# Design review: a minibinder against UPF0102 protein CJ255_10935

The target was CJ255_10935, a UPF0102 family protein from Chloroflexota. The site lay along one of its helices and took in the loops on either side.

Target sequence: MSGANTPLARRNLGLCGEAAAAAHLRRAGWHIIARNWRCSVGEIDLIAQRGGLLAFVEVRTRRAGMLQGPSPEESITPTKARRLVTLAYSYLEAAAIPPDSLWRIDLIAVELDYSGRVVRLTQIEHAVEGET

The starting binder had 63 residues and met the site with two helices.

Starting sequence: MMTAREKRDNDRRQRRLLHHIRRTFAFLARTQRDGSRDGRRARRAARAHLRPLIRAHRAAVLQ

Co-folded model of the target and the binder:
């Protein structure tokens, strides 16, 4: 069995997870506006719209049965949260999104089996809620 | 590598910048249908201010 934890295998895992997240969002009525949108501070995995709501989506993917690392559902660290908020505002300005548009940041956690099938998918809405 | 004081100062700056960005977006939302000359001028100024605020926030995040 060739290296499951190599850089290429991790990239393939991430691509599968993002595809599963996108499919999930489409089934829930979302329109995918962008994938892997980048600026100087990083990238937004998925940007989706449903009605008047814009979601900036962080996708976390792992193999089912792996015990290493935090659960995909674990909360986003304050440092990551600030980065995601910065990315969101960067997109809103760059794409000239109407200033009264509603938006939020969501997390989609995807667990895949060895063959790449989705074992579990969880969407956490408002994953970055302001601690003021 | 930043000191503890520098990290705290940078965190405060990030929060202040984000607060101003949010207020600027709120102002634009609140005034977007005011078609008067004064309304258009005020929104133009707010949009011009928004870009450097976002750039400054991104720079602080990268520190």
């Amino acid at each position: 069995m060739s290296g499951a934890n190599t850089p290429l295998a991790r990239r393939n895992l991430g691509l599968c997870g993002e595809a599963a997240a996108a499919a999930h969002l489409r089934r829930a009525g979302w329109h995918i506006i962008a994938r892997n949108w980048r600026c100087s501070v990083g990238e937004i995995d998925l940007i989706a719209q449903r009605g008047g709501l814009l979601a900036f989506v962080e996708v976390r993917t792992r193999r089912a049965g792996m015990l290493q690392g935090p659960s995909p559902e674990e909360s986003i660290t304050p440092t990551k949260a600030r980065r995601l908020v910065t990315l969101a505002y960067s997109y809103l300005e760059a794409a000239a999104i109407p200033p009264d548009s509603l938006w939020r940041i969501d997390l989609i956690a995807v667990e895949l089996d060895y063959s790449g099938r989705v074992v579990r998918l969880t969407q956490i809405e408002h994953a970055v809620e302001g601690e003021t | 590598m930043m000191t503890a004081r520098e990290k705290r100062d940078n965190d405060r700056r990030q929060r202040r910048l984000l607060h101003h960005i949010r207020r600027t977006f709120a102002f634009l939302a609140r005034t977007q249908r005011d078609g008067s000359r004064d309304g258009r001028r005020a929104r133009r100024a707010a949009r011009a201010h928004l870009r450097p605020l976002i750039r400054a926030h991104r720079a602080a995040v990268l520190q």

All structures and effects on binding described here are computed predictions, plausible estimates that were not measured. Each variant was built on, and compared with, the best design so far, called the template. Swapped residues always belong to the binder, and the residues they touch belong to the target.

## The target helix and its flanking loops

The first variant changed Arg33 to Tyr and Leu50 to Trp. Arg33, in the binder's loop, had no stable contact, while Leu50, in its second helix, grazed Glu93. Predicted binding was reduced. The variant could not be placed on the target with confidence, so neither aromatic ring could be singled out as the cause.

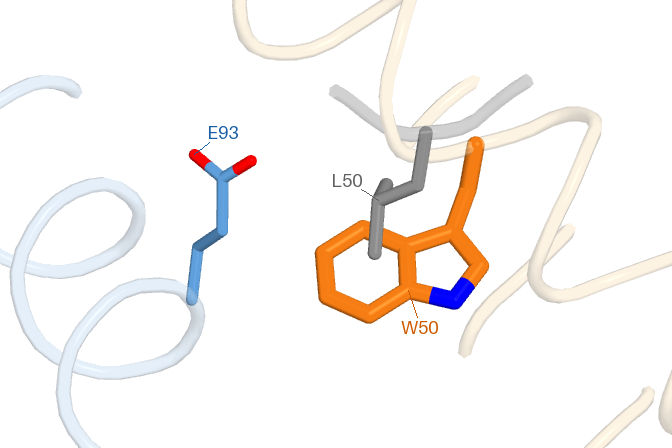
Leu50 to Trp beside target Glu93, with the old side chain gray, the new one orange and target residues blue, as in all the close-ups. In every panel, a dashed line is a polar contact in that particular model; a bond that most other predictions lack is treated as absent in the text.

Next came Leu28 to Phe with Leu62 to Val. Leu28, in the first helix, rested on Pro99, and Leu62, ending the second, rested on Val41. The pair was predicted to be deleterious, and again no reliable binding arrangement emerged. A bulkier ring at one end or a shorter reach at the other may have disturbed the fit.

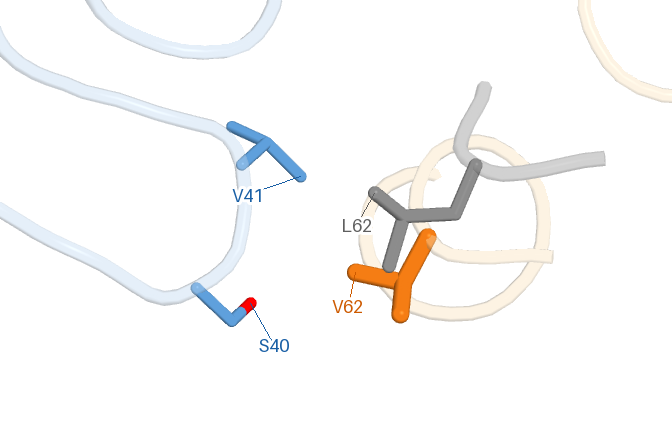
Leu62 to Val near target Ser40 and Val41.

Phe25 to Trp was combined with Arg58 to Glu. Phe25, in the first helix, lay against Tyr89, Leu92 and Pro99. Arg58, in the second, touched Val41 and Thr86 and hydrogen-bonded to Ser90. Predicted binding was greatly improved, and this variant became the template. Trp25 kept the hydrophobic contacts and added a hydrogen bond to the Pro99 backbone, which its ring NH can donate and Phe cannot. Glu58 kept the arginine's partners and added a hydrogen bond to Ser40. Either swap, or both, could have supplied the gain.

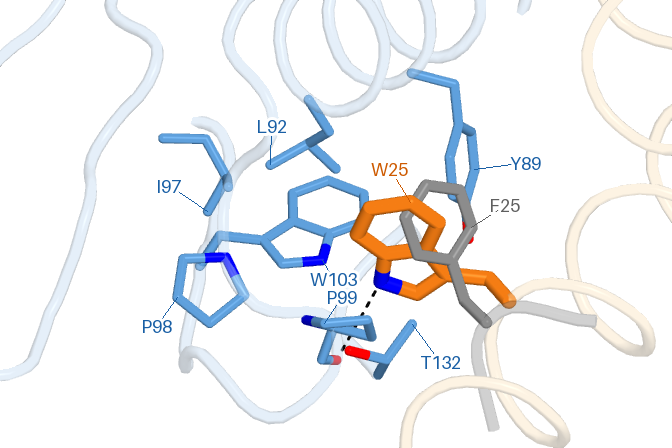
Phe25 to Trp among target Tyr89, Leu92, Pro99 and Trp103.

## The Pro99 loop and Arg82

Ala29 to Ile altered a first-helix residue that sat against Pro99 and Asp100. This swap was predicted to be deleterious. Ile29 touched the same residues, suggesting that its branched bulk found no new partner and was harder to accommodate beside the target loop.

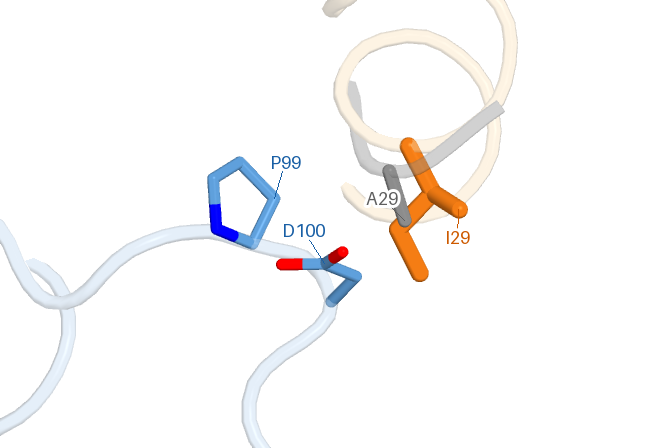
Ala29 to Ile beside target Pro99 and Asp100.

Another variant joined Leu18 to Met with Leu28 to Gln, both in the first helix. Leu18 lay on Val85 and Tyr89, and Leu28 on Pro99. Predicted binding was sharply reduced. The new residues kept those partners, but binder Gln14 lost its hydrogen bond to target Arg82, binder Val61 left target Arg83, and binder Arg15 no longer lay near target Arg82. A more flexible or more polar side chain may have shifted how the binder was seated.

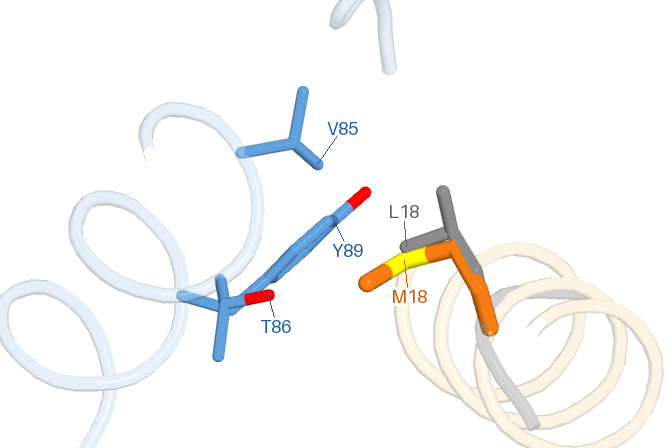
Leu18 to Met near target Val85, Thr86 and Tyr89.

Asp11 to Glu was paired with Leu28 to Ala. Asp11, early in the first helix, formed a salt bridge with Arg82, while Leu28 covered Pro99. The combination reduced predicted binding. Ala28 still reached Pro99, but Glu11 only brushed Arg82, so keeping the charge had not kept the bridge. Binder Gln14 and Gln32 lost hydrogen bonds to target Arg82 and Asp100, respectively, and binder Val61 left target Arg83. New packing of binder Gln32 on target Pro99 and binder Ile54 on target Ser90 apparently did not compensate.

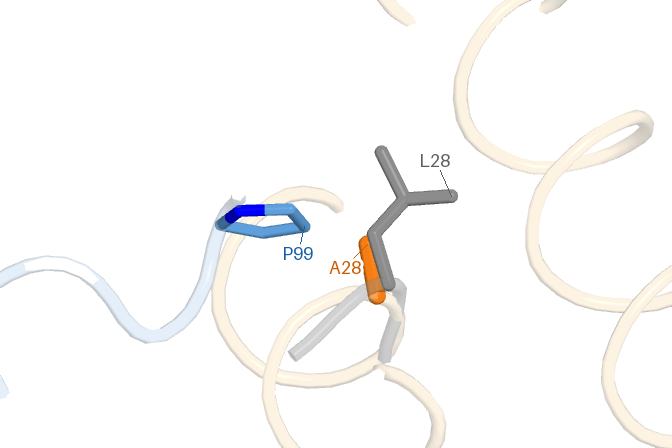
Leu28 to Ala beside target Pro99.

Ala29 to Phe put an aromatic ring where a methyl group had met Pro99 and Asp100. It was predicted to be strongly deleterious. Phe29 touched both residues, but the hydrogen bond from binder Gln32 to target Asp100 disappeared. The ring probably crowded this junction more than isoleucine had.

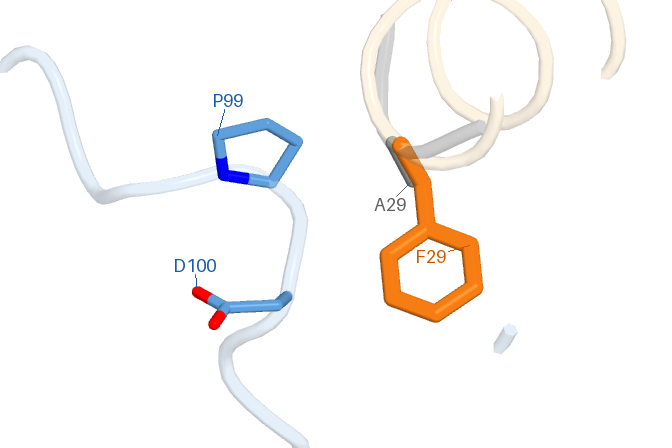
Ala29 to Phe beside target Pro99 and Asp100.

Gln14 to Val then accompanied Ala29 to Leu. Gln14, in the first helix, hydrogen-bonded to Arg82, and Ala29 adjoined Pro99 and Asp100. Predicted binding was greatly reduced, with no dependable placement of the binder. Valine cannot make that side-chain hydrogen bond, and leucine added bulk at position 29, so both were plausible causes.

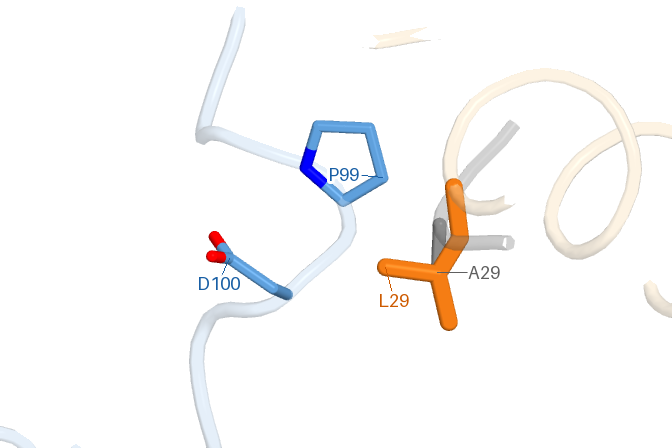
Ala29 to Leu beside target Pro99 and Asp100.

## The rim near Glu93 and Pro99

Arg55 to Glu reversed a charge in the second helix, where the arginine had only skimmed Glu93. The swap was predicted to be roughly neutral, and the template was retained. Glu55 made no lasting contact, so this position was probably too peripheral for its charge to matter much.

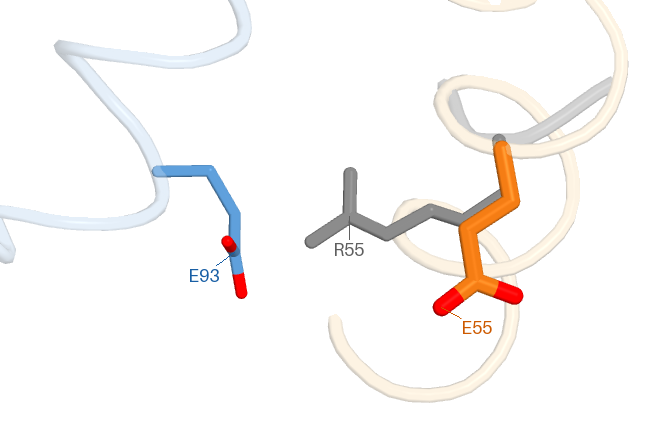
Arg55 to Glu near target Glu93.

Arg47 to Tyr changed another second-helix residue, one in marginal contact with Pro99. Predicted binding was improved, and Tyr47 was carried forward. It too only grazed Pro99, so the contacts did not explain the gain.

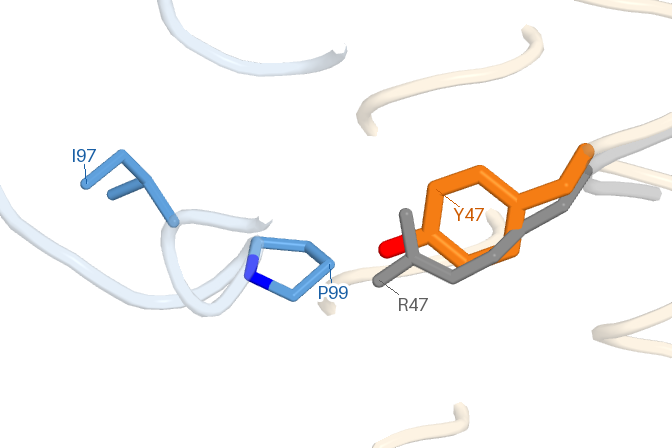
Arg47 to Tyr near target Ile97 and Pro99.

## Arg82, Val41 and the hydrophobic center

Arg15 to Glu was tested with Val61 to Leu. Arg15, in the first helix, held a positive charge close to Arg82, while Val61, in the second, touched Val41 and Arg83. The pair was predicted to be beneficial, and both swaps entered the template. Glu15 made only light contact with Arg82 but removed the like-charge pairing. Leu61 kept the valine's partners and also reached Thr86. Relief of repulsion and fuller packing may each have helped.

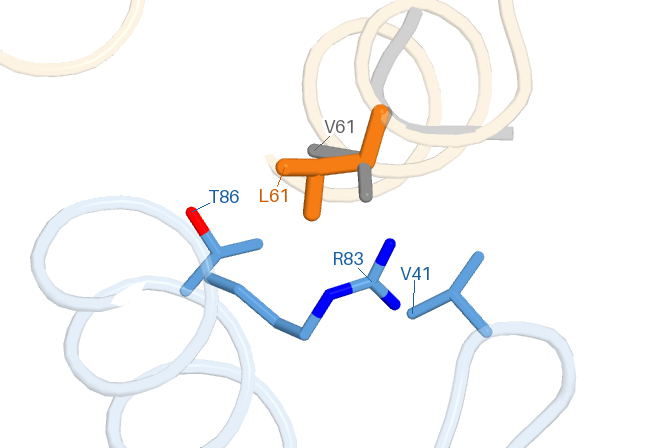
Val61 to Leu among target Val41, Arg83 and Thr86.

The following variant carried Asp11 to Phe and Leu18 to Lys. In this template both original residues lay against Arg82, and Asp11 also formed its salt bridge. Predicted binding was heavily reduced. Phe11 touched Arg82 but could not pair with its charge, and Lys18 had no stable contact. Binder Gln14 and Gln32 also lost their packing on target Arg82 and Pro98, respectively. Removing an acid and adding a base probably made this face a poor match for the arginine.

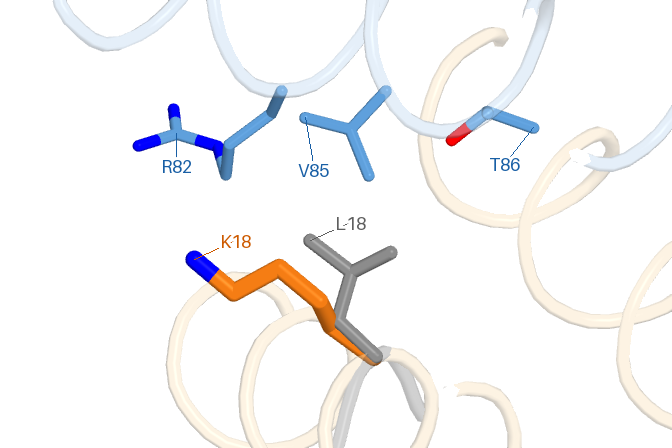
Leu18 to Lys near target Arg82, Val85 and Thr86.

Leu18 to Asp and Trp25 to Glu placed acids in the first helix. Leu18 had rested on Arg82, while Trp25 had covered Tyr89, Leu92 and Pro99 and bonded to the Pro99 backbone. Together the swaps were predicted to be highly deleterious, and the binder's position became uncertain. The likely costs were lost hydrophobic packing and a charge facing a nonpolar patch.

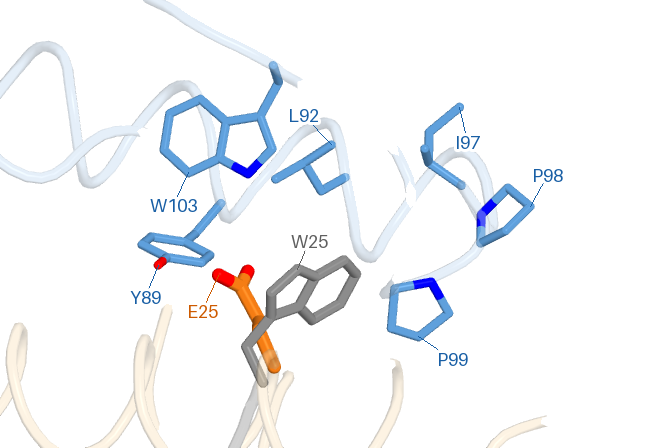
Trp25 to Glu, with the variant overlaid on the earlier design's pose, near target Tyr89, Leu92 and Pro99.

Ala29 to Trp was combined with Leu61 to Phe. Ala29 bordered Pro99 and Asp100, and Leu61 fitted against Val41, Arg83 and Thr86. A large reduction in predicted binding followed, and no trustworthy complex was obtained. Crowding at position 29 would fit the earlier variants, which left the effect of Phe61 unknown.

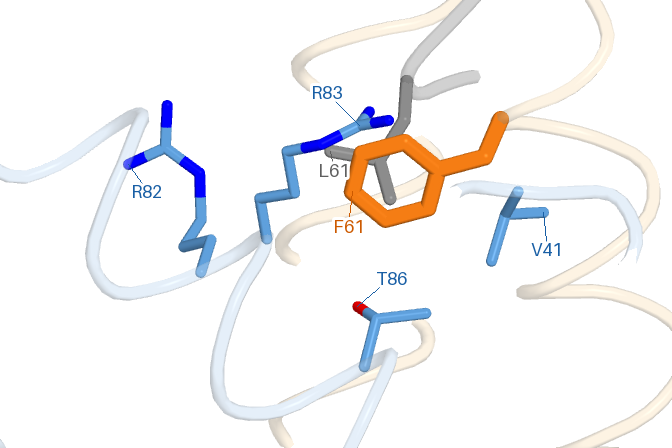
Leu61 to Phe among target Val41, Arg82, Arg83 and Thr86.

## Asp100 and Ser90

Gln32 to Ala came with Glu58 to Gln. Gln32, in the binder's loop, touched Pro98 and hydrogen-bonded to Asp100, including its backbone. Glu58 by then touched Val41 and hydrogen-bonded to Ser90. Predicted binding was improved, and the variant became the template. Gln58 kept both interactions without a charge, whereas Ala32 simply rested on Asp100, and binder Ala29 lost contact with target Pro99 and Asp100. The contacts did not account for the gain, though the Gln32 hydrogen bonds were evidently dispensable in this combination.

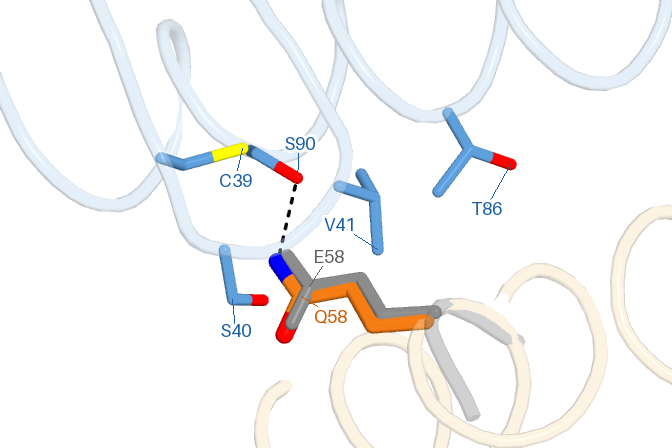
Glu58 to Gln near target Ser40, Val41, Thr86 and Ser90.

Ala26 to Arg was paired with Ile54 to Leu. Ala26, in the first helix, had no stable contact, while Ile54, in the second, lay across Tyr89, Ser90 and Glu93. Predicted binding was essentially unchanged, and neither swap was kept. Arg26 found no partner. Leu54 lost Ser90, while binder Tyr47 and Leu50 gained packing on target Glu93, perhaps an even exchange.

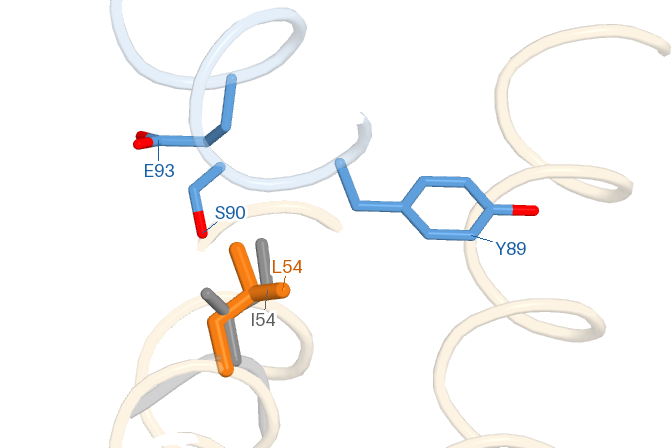
Ile54 to Leu beside target Tyr89, Ser90 and Glu93.

## The interface as a whole

The best design carried Arg15 to Glu, Phe25 to Trp, Gln32 to Ala, Arg47 to Tyr, Arg58 to Gln and Val61 to Leu. Its predicted binding was greatly improved over the start, and its interface was modelled with confidence.

Final sequence: MMTAREKRDNDRRQERLLHHIRRTWAFLARTARDGSRDGRRARRAAYAHLRPLIRAHQAALLQ

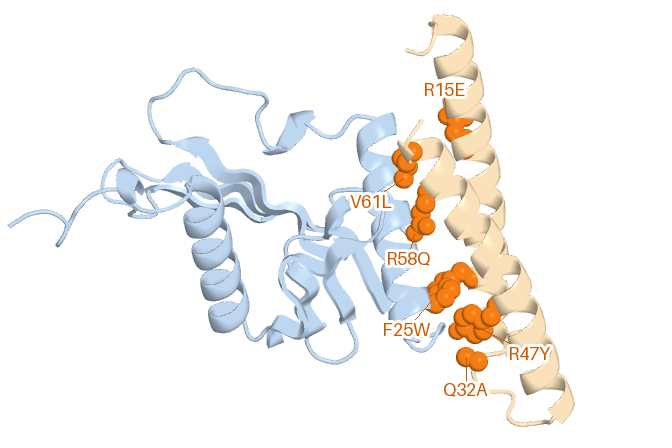
The final complex, with the target pale blue, the binder pale orange and side chains that differ from the start shown as orange spheres.

The predictions favored a hydrophobic center with polar partners around it, although most swaps came in pairs and their separate effects remained uncertain. At the center, binder Trp25 covered target Tyr89, Leu92 and Pro99 while bonding to the Pro99 backbone. Binder Ile21, Arg22 and Ile54 also packed on target Tyr89, and binder Leu28 on target Pro99.

Target Arg82 was best matched by acidic and polar groups. In the final model, binder Asp11 and Glu15 formed salt bridges with it, Gln14 supplied a hydrogen bond and Leu18 packed alongside. Binder Arg33 and Arg51 paired with target Asp100 and Glu93, respectively.

Along the binder's second helix, the predictions favored hydrogen bonds from His57 to target Thr86 and from Gln58 to target Ser90, with leucines at 61 and 62 against target Val41. Binder Tyr47 was also favored, for unclear reasons. The clearest thing to avoid was bulk at binder position 29, where every larger residue tried came with reduced predicted binding. The predictions also argued against charges at binder positions 18 and 25, and against giving up the polar contacts to target Arg82.